# Reading an antibody interface with the Par6 gamma PB1 domain

The target was the PB1 domain of human partitioning defective 6 homolog gamma: AVEVKSKFGAEFRRFSLDRHKPGKFEDFYKLVVHTHHISNSDVTIGYADVHGDLLPINNDDNFCKAVSSANPLLRVFIQKR

The starting binder was an antibody Fv: VH: QVQLVESGGGVVQPGRSLRLSCAASGFTFSERGMHWVRQAPGKGLEWVAVIYSDGKNKYSVDSVKGRFTISRDNSKNTLFLQMNSLRAEDTAVYYCAKEERYPDSPSTIAVWGQGTTVTVSS VL: QSVLTQPPSVSAAPGQKVTISCSGSSSKFESYIISWYQQLPGTAPKLLIYDNSKRPSGIPDRFSGSKSGTSTTLGITGLQTGDEADYYCGTKVLPLVQTVFGGGTKLTVL

The site lay mostly on the target's strands. Target H51, D53 and L55 faced the heavy chain, as did the basic K5 and R75. The light chain covered target T44 to G46, L54 and Q79 to R81, and both chains reached target K7. Numbering runs sequentially along each chain, without an antibody scheme.

All structures and binding effects here were computed, so experiments might show something different. Each round made one or two replacements in the running best, initially the starting Fv.

## Around target H51, D53 and K7

In round 1, the variant with heavy-chain R101L and light-chain D51W was predicted to be a far weaker binder than the running best. The arginine had rested against target H51 and G52 and hydrogen-bonded to the H51 backbone, whereas leucine only grazed them. Tryptophan lay against target K7 and F77 but gave up the aspartate's salt bridge to K7. Heavy-chain D104 also lost its salt bridge to target K5. Trading polar partners for nonpolar surface probably hurt, though neither replacement was tested alone.

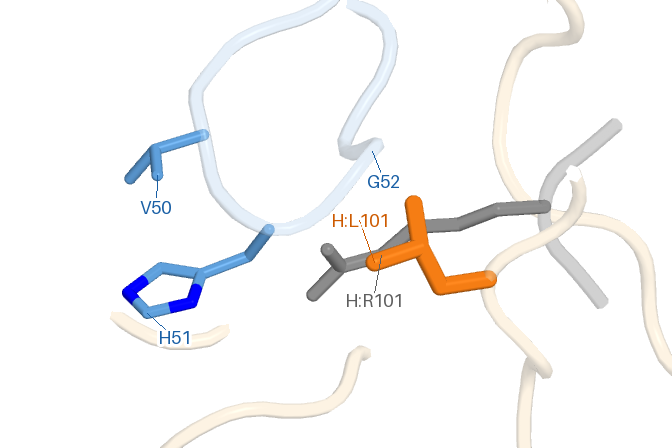
Heavy-chain R101L is shown with target V50, H51 and G52, with the old side chain gray, the new one orange and target residues blue. Each close-up shows one of several predicted models, with close polar atoms joined by dashes; the text counts only contacts that most of the models share.

In round 2, the binder bearing heavy-chain S53N was modelled as engaging the target far less tightly than the running best. Asparagine kept this CDR-H2 position against target H51 and still hydrogen-bonded to target D53, but the bond from its own backbone to D53 disappeared. The larger side chain may have kept the loop from seating closely.

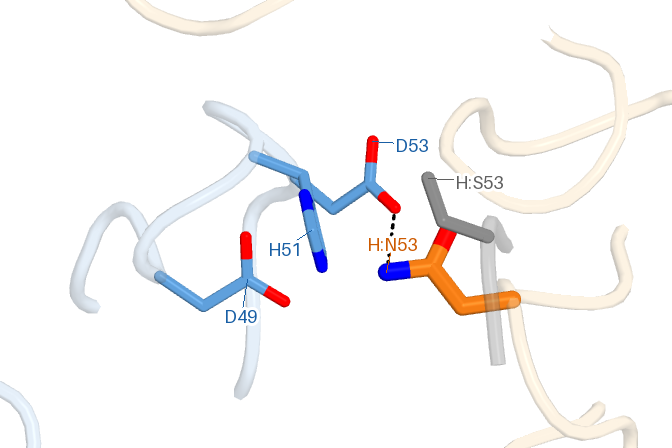
Heavy-chain S53N is shown with target D49, H51 and D53.

## Around the target's C-terminal stretch

Round 3 made light-chain E30D, which left predicted affinity about unchanged. Although shorter, aspartate preserved the salt bridge from CDR-L1 to target K80, suggesting that the flexible lysine could meet either acid. Heavy-chain D104 lost its backbone hydrogen bond to target K7, while new bonds formed elsewhere. The replacement was not kept.

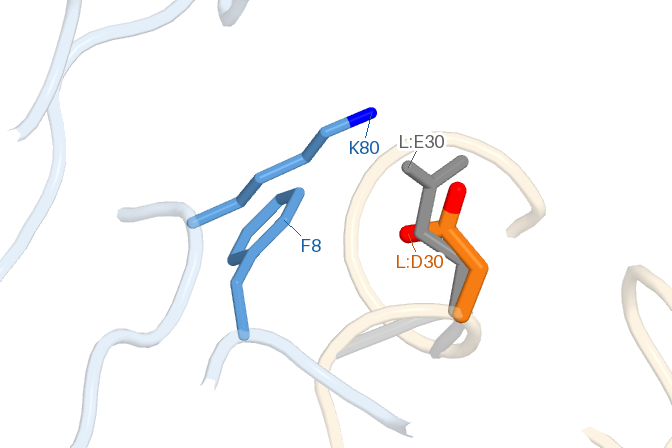
Light-chain E30D is shown with target F8 and K80.

When heavy-chain P106R and light-chain K28E were made in round 4, computed binding went down sharply. The CDR-H3 proline had rested on target F77, and the CDR-L1 lysine had lain along target R81 and hydrogen-bonded to its backbone. The variant could not be placed reliably on the target, so its contacts were unknown. Losing either proline's rigidity or lysine's hydrogen-bond donor could have contributed.

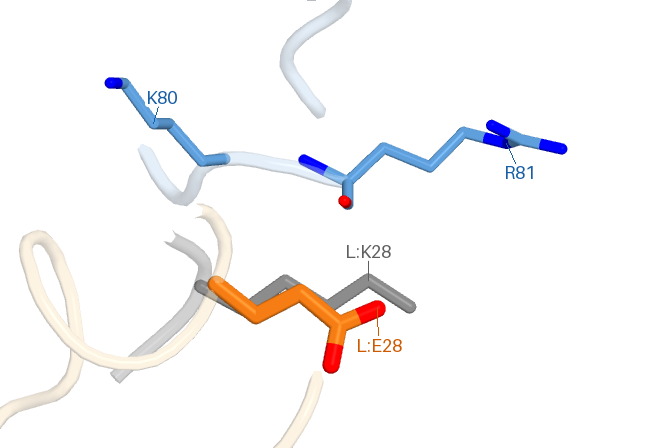
Light-chain K28E is shown with target K80 and R81.

As a variant of the running best, round 5's light-chain D51Q with L94Q was predicted to be a much weaker binder. The aspartate had paired with target K7, while the CDR-L3 leucine had nestled among target T44, I45, G46, L54 and Q79. No trustworthy bound arrangement emerged. Glutamine offers neither a negative charge nor leucine's hydrophobic surface, so either replacement might have been costly.

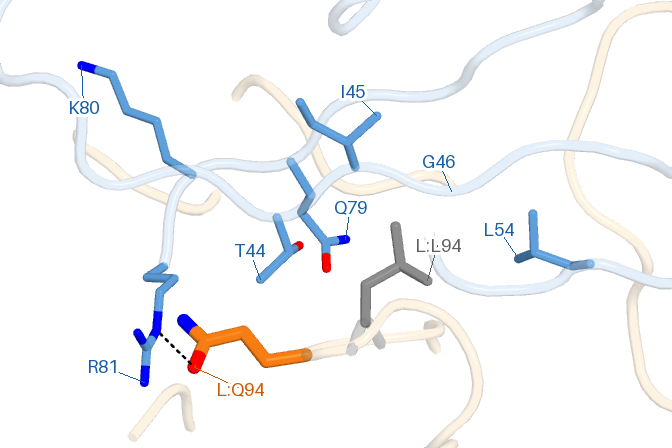
Light-chain L94Q is shown with target T44 to G46, L54 and Q79 to R81.

## The first loop of each chain

In round 6, the binder bearing light-chain K28Y and S31N was expected to engage the target about as tightly as the running best. Tyrosine leaned on target K80 and R81 without lysine's hydrogen bond. Asparagine stayed against target F8, and a backbone-to-backbone bond with target G9 replaced serine's bond to the K80 backbone. Light-chain Y32 gained hydrogen bonds as light-chain E30 lost its salt bridge. Gains and losses apparently balanced, and the pair was set aside.

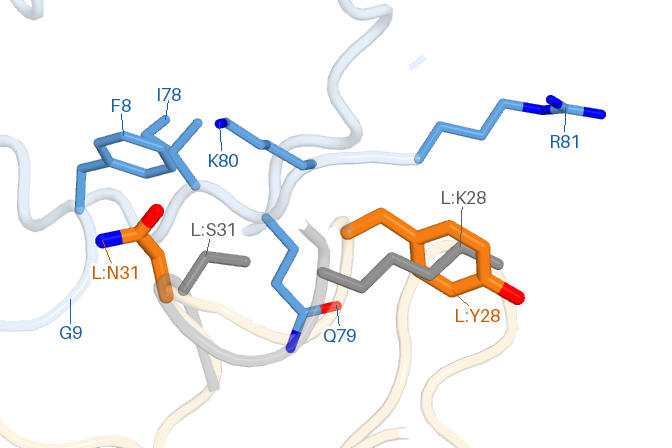
Light-chain S31N and K28Y are shown with target F8, G9 and I78 to R81.

Round 7 made heavy-chain R32N, which kept modelled affinity roughly the same. Both side chains only brushed target D53, so this CDR-H1 position probably had little to gain or lose from the exchange. The starting Fv remained the running best.

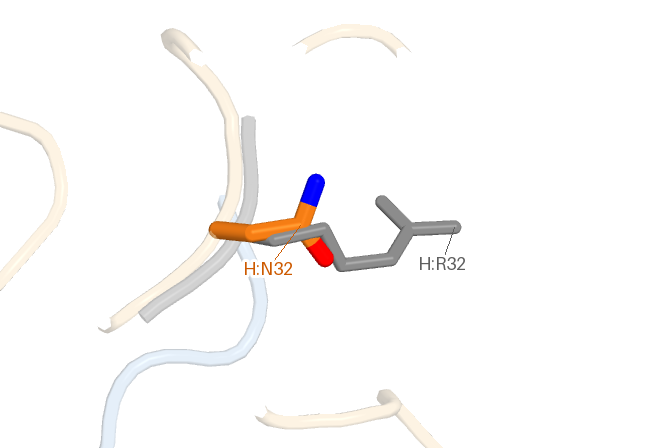
Heavy-chain R32N is shown, with no target residue near enough to draw.

## CDR-L3 and the heavy chain along target D53 to P56

When light-chain V93I and V97M were made in round 8, predicted binding went up. Isoleucine, like the valine before it, hardly reached target Q79. At light-chain position 97, valine had touched only target L54, whereas methionine extended across L54, L55 and P56. A long, flexible, nonpolar side chain suits such a hydrophobic stretch, although the paired test could not assign the credit. Both replacements entered the running best.

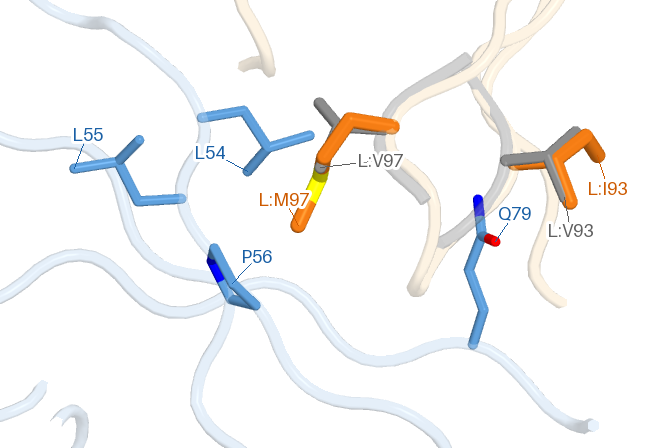
Light-chain V97M and V93I are shown with target L54, L55, P56 and Q79.

In round 9, the heavy-chain S53K variant was computed to be a far weaker binder than the new running best. Lysine formed salt bridges with target D49 and D53 and stayed against H51, which looked attractive on paper. Like asparagine earlier, however, it lost the backbone hydrogen bond to target D53. Together, these variants suggested that a small residue and a close fit mattered more here than complementary charge.

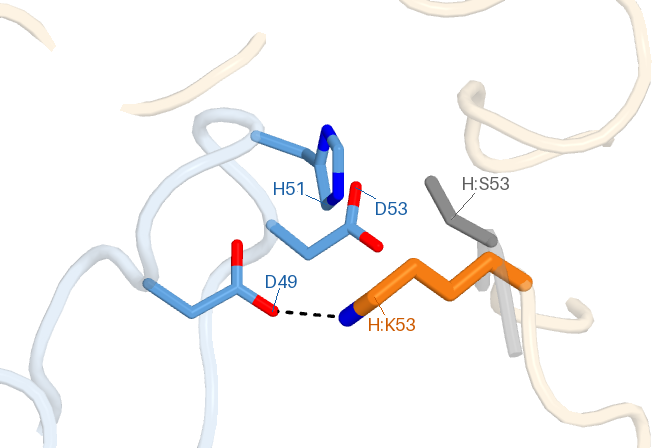
Heavy-chain S53K is shown with target D49, H51 and D53.

In round 10, the binder bearing light-chain S31F and L94Q was predicted to engage the target less tightly than the running best. Phenylalanine covered target F8, G9 and K80 but could not supply serine's hydrogen bond, and light-chain E30 lost its salt bridge. Glutamine made hydrogen bonds to target T44 and the F77 backbone while losing leucine's contact with I45. A polar group must shed water to enter an interface, and the new bonds may not have repaid that cost, though phenylalanine could also have been responsible.

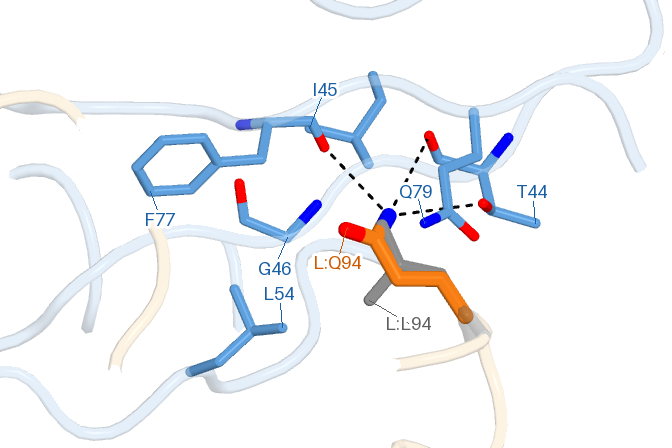
Light-chain L94Q is shown with target T44 to G46, L54, F77 and Q79.

Round 11 combined heavy-chain N57L with light-chain I93E, which lowered computed affinity. Leucine met target L55 as asparagine had, and glutamate remained at the fringe of target Q79. These direct contacts did not explain the decline. Nearby, light-chain Y32 parted from target Q79 and light-chain L94 from target I45, so an indirect effect was possible.

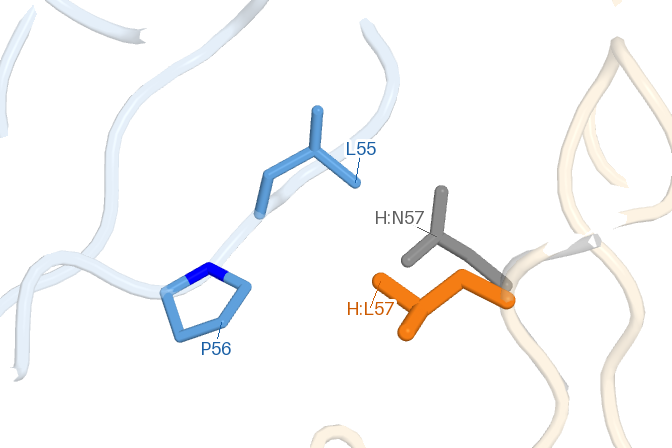
Heavy-chain N57L is shown with target L55 and P56.

When heavy-chain E99Q was made in round 12, modelled binding went up. The CDR-H3 glutamate had held a negative charge close to target D53, itself an acid. Glutamine, similar in size but neutral, hydrogen-bonded to it instead. Heavy-chain Y52 also gained contacts with target L54 and L55. Turning repulsion into a hydrogen bond was the likeliest explanation, and this single replacement was carried forward.

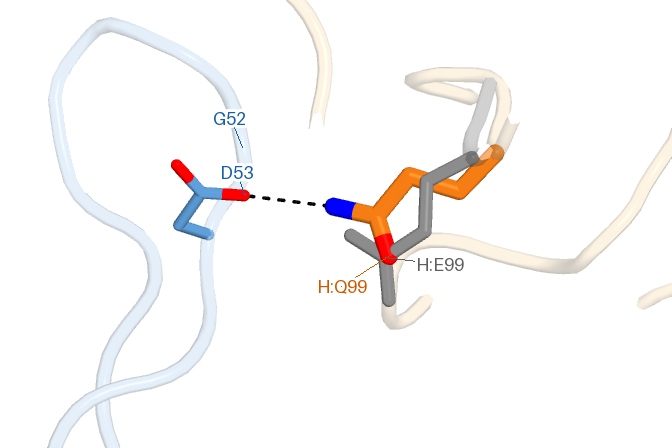
Heavy-chain E99Q is shown with target G52 and D53.

## CDR-L3 between target T44 and R81

As a variant of the running best, round 13's light-chain K92L with P95D was predicted to be a slightly stronger binder. Leucine preserved lysine's contact with target L54 and its backbone hydrogen bond to target Q79, without bringing a charge to that nonpolar neighbor. Proline had simply rested on target T44, whereas aspartate hydrogen-bonded to it and formed a salt bridge with target R81. Either change could have supplied the small gain, and both were kept.

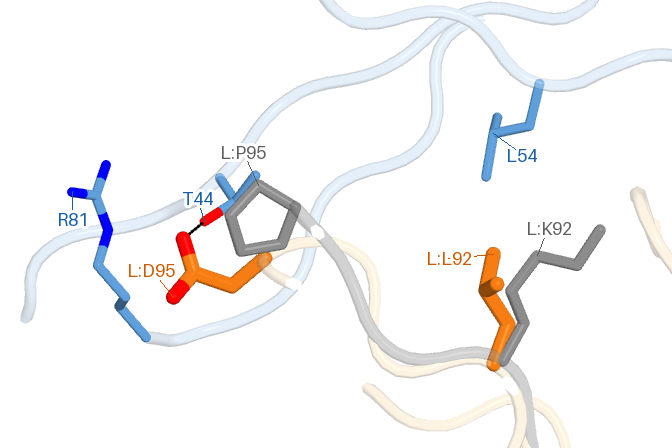
Light-chain K92L and P95D are shown with target T44, L54 and R81.

In round 14, the binder bearing light-chain L94S was expected to engage the target slightly less tightly than the running best. Leucine had spanned target T44 to G46, L54, I78 and Q79, while serine only skimmed Q79. The penalty was small for so much lost packing, perhaps because heavy-chain Y52 regained contacts with target L54 and L55. Leucine was retained.

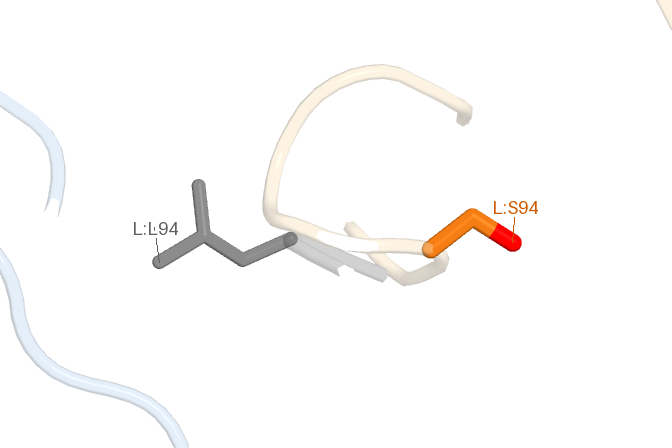
Light-chain L94S is shown with the old binder laid onto the new pose and no target residue near enough to draw.

## The whole interface

The best design overall came from round 13 and carried heavy-chain E99Q with light-chain K92L, V93I, P95D and V97M. It was predicted to bind far better than the start.

Its sequence was: VH: QVQLVESGGGVVQPGRSLRLSCAASGFTFSERGMHWVRQAPGKGLEWVAVIYSDGKNKYSVDSVKGRFTISRDNSKNTLFLQMNSLRAEDTAVYYCAKQERYPDSPSTIAVWGQGTTVTVSS VL: QSVLTQPPSVSAAPGQKVTISCSGSSSKFESYIISWYQQLPGTAPKLLIYDNSKRPSGIPDRFSGSKSGTSTTLGITGLQTGDEADYYCGTLILDLMQTVFGGGTKLTVL

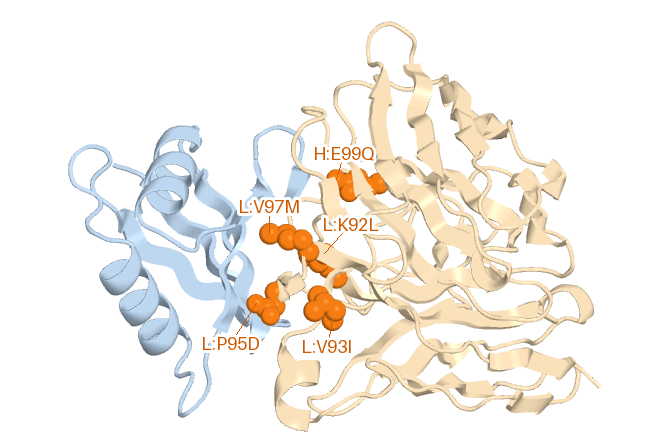
The whole final complex is shown with the target pale blue, the binder pale orange and side chains that differ from the start as orange spheres.

Near target D53, the predictions favored a small serine at heavy-chain 53 and a neutral hydrogen-bonding amide at heavy-chain 99. Around target L54, they favored nonpolar side chains: leucine at light-chain 94 and, on the evidence of paired replacements, leucine at 92, isoleucine at 93 and methionine at 97.

The favored design also met the target's basic residues with acids. Heavy-chain D104 paired with target K5 and R75, and light-chain D51, E30 and D95 paired with target K7, K80 and R81, respectively. Either acid served at light-chain 30.

The predictions argued against larger residues at heavy-chain 53, an acid at heavy-chain 99 and polar residues at light-chain 94. Replacing heavy-chain R101, heavy-chain P106 or light-chain D51, or putting an acid at light-chain 28 or 93, also looked risky, although each was tested only alongside another change.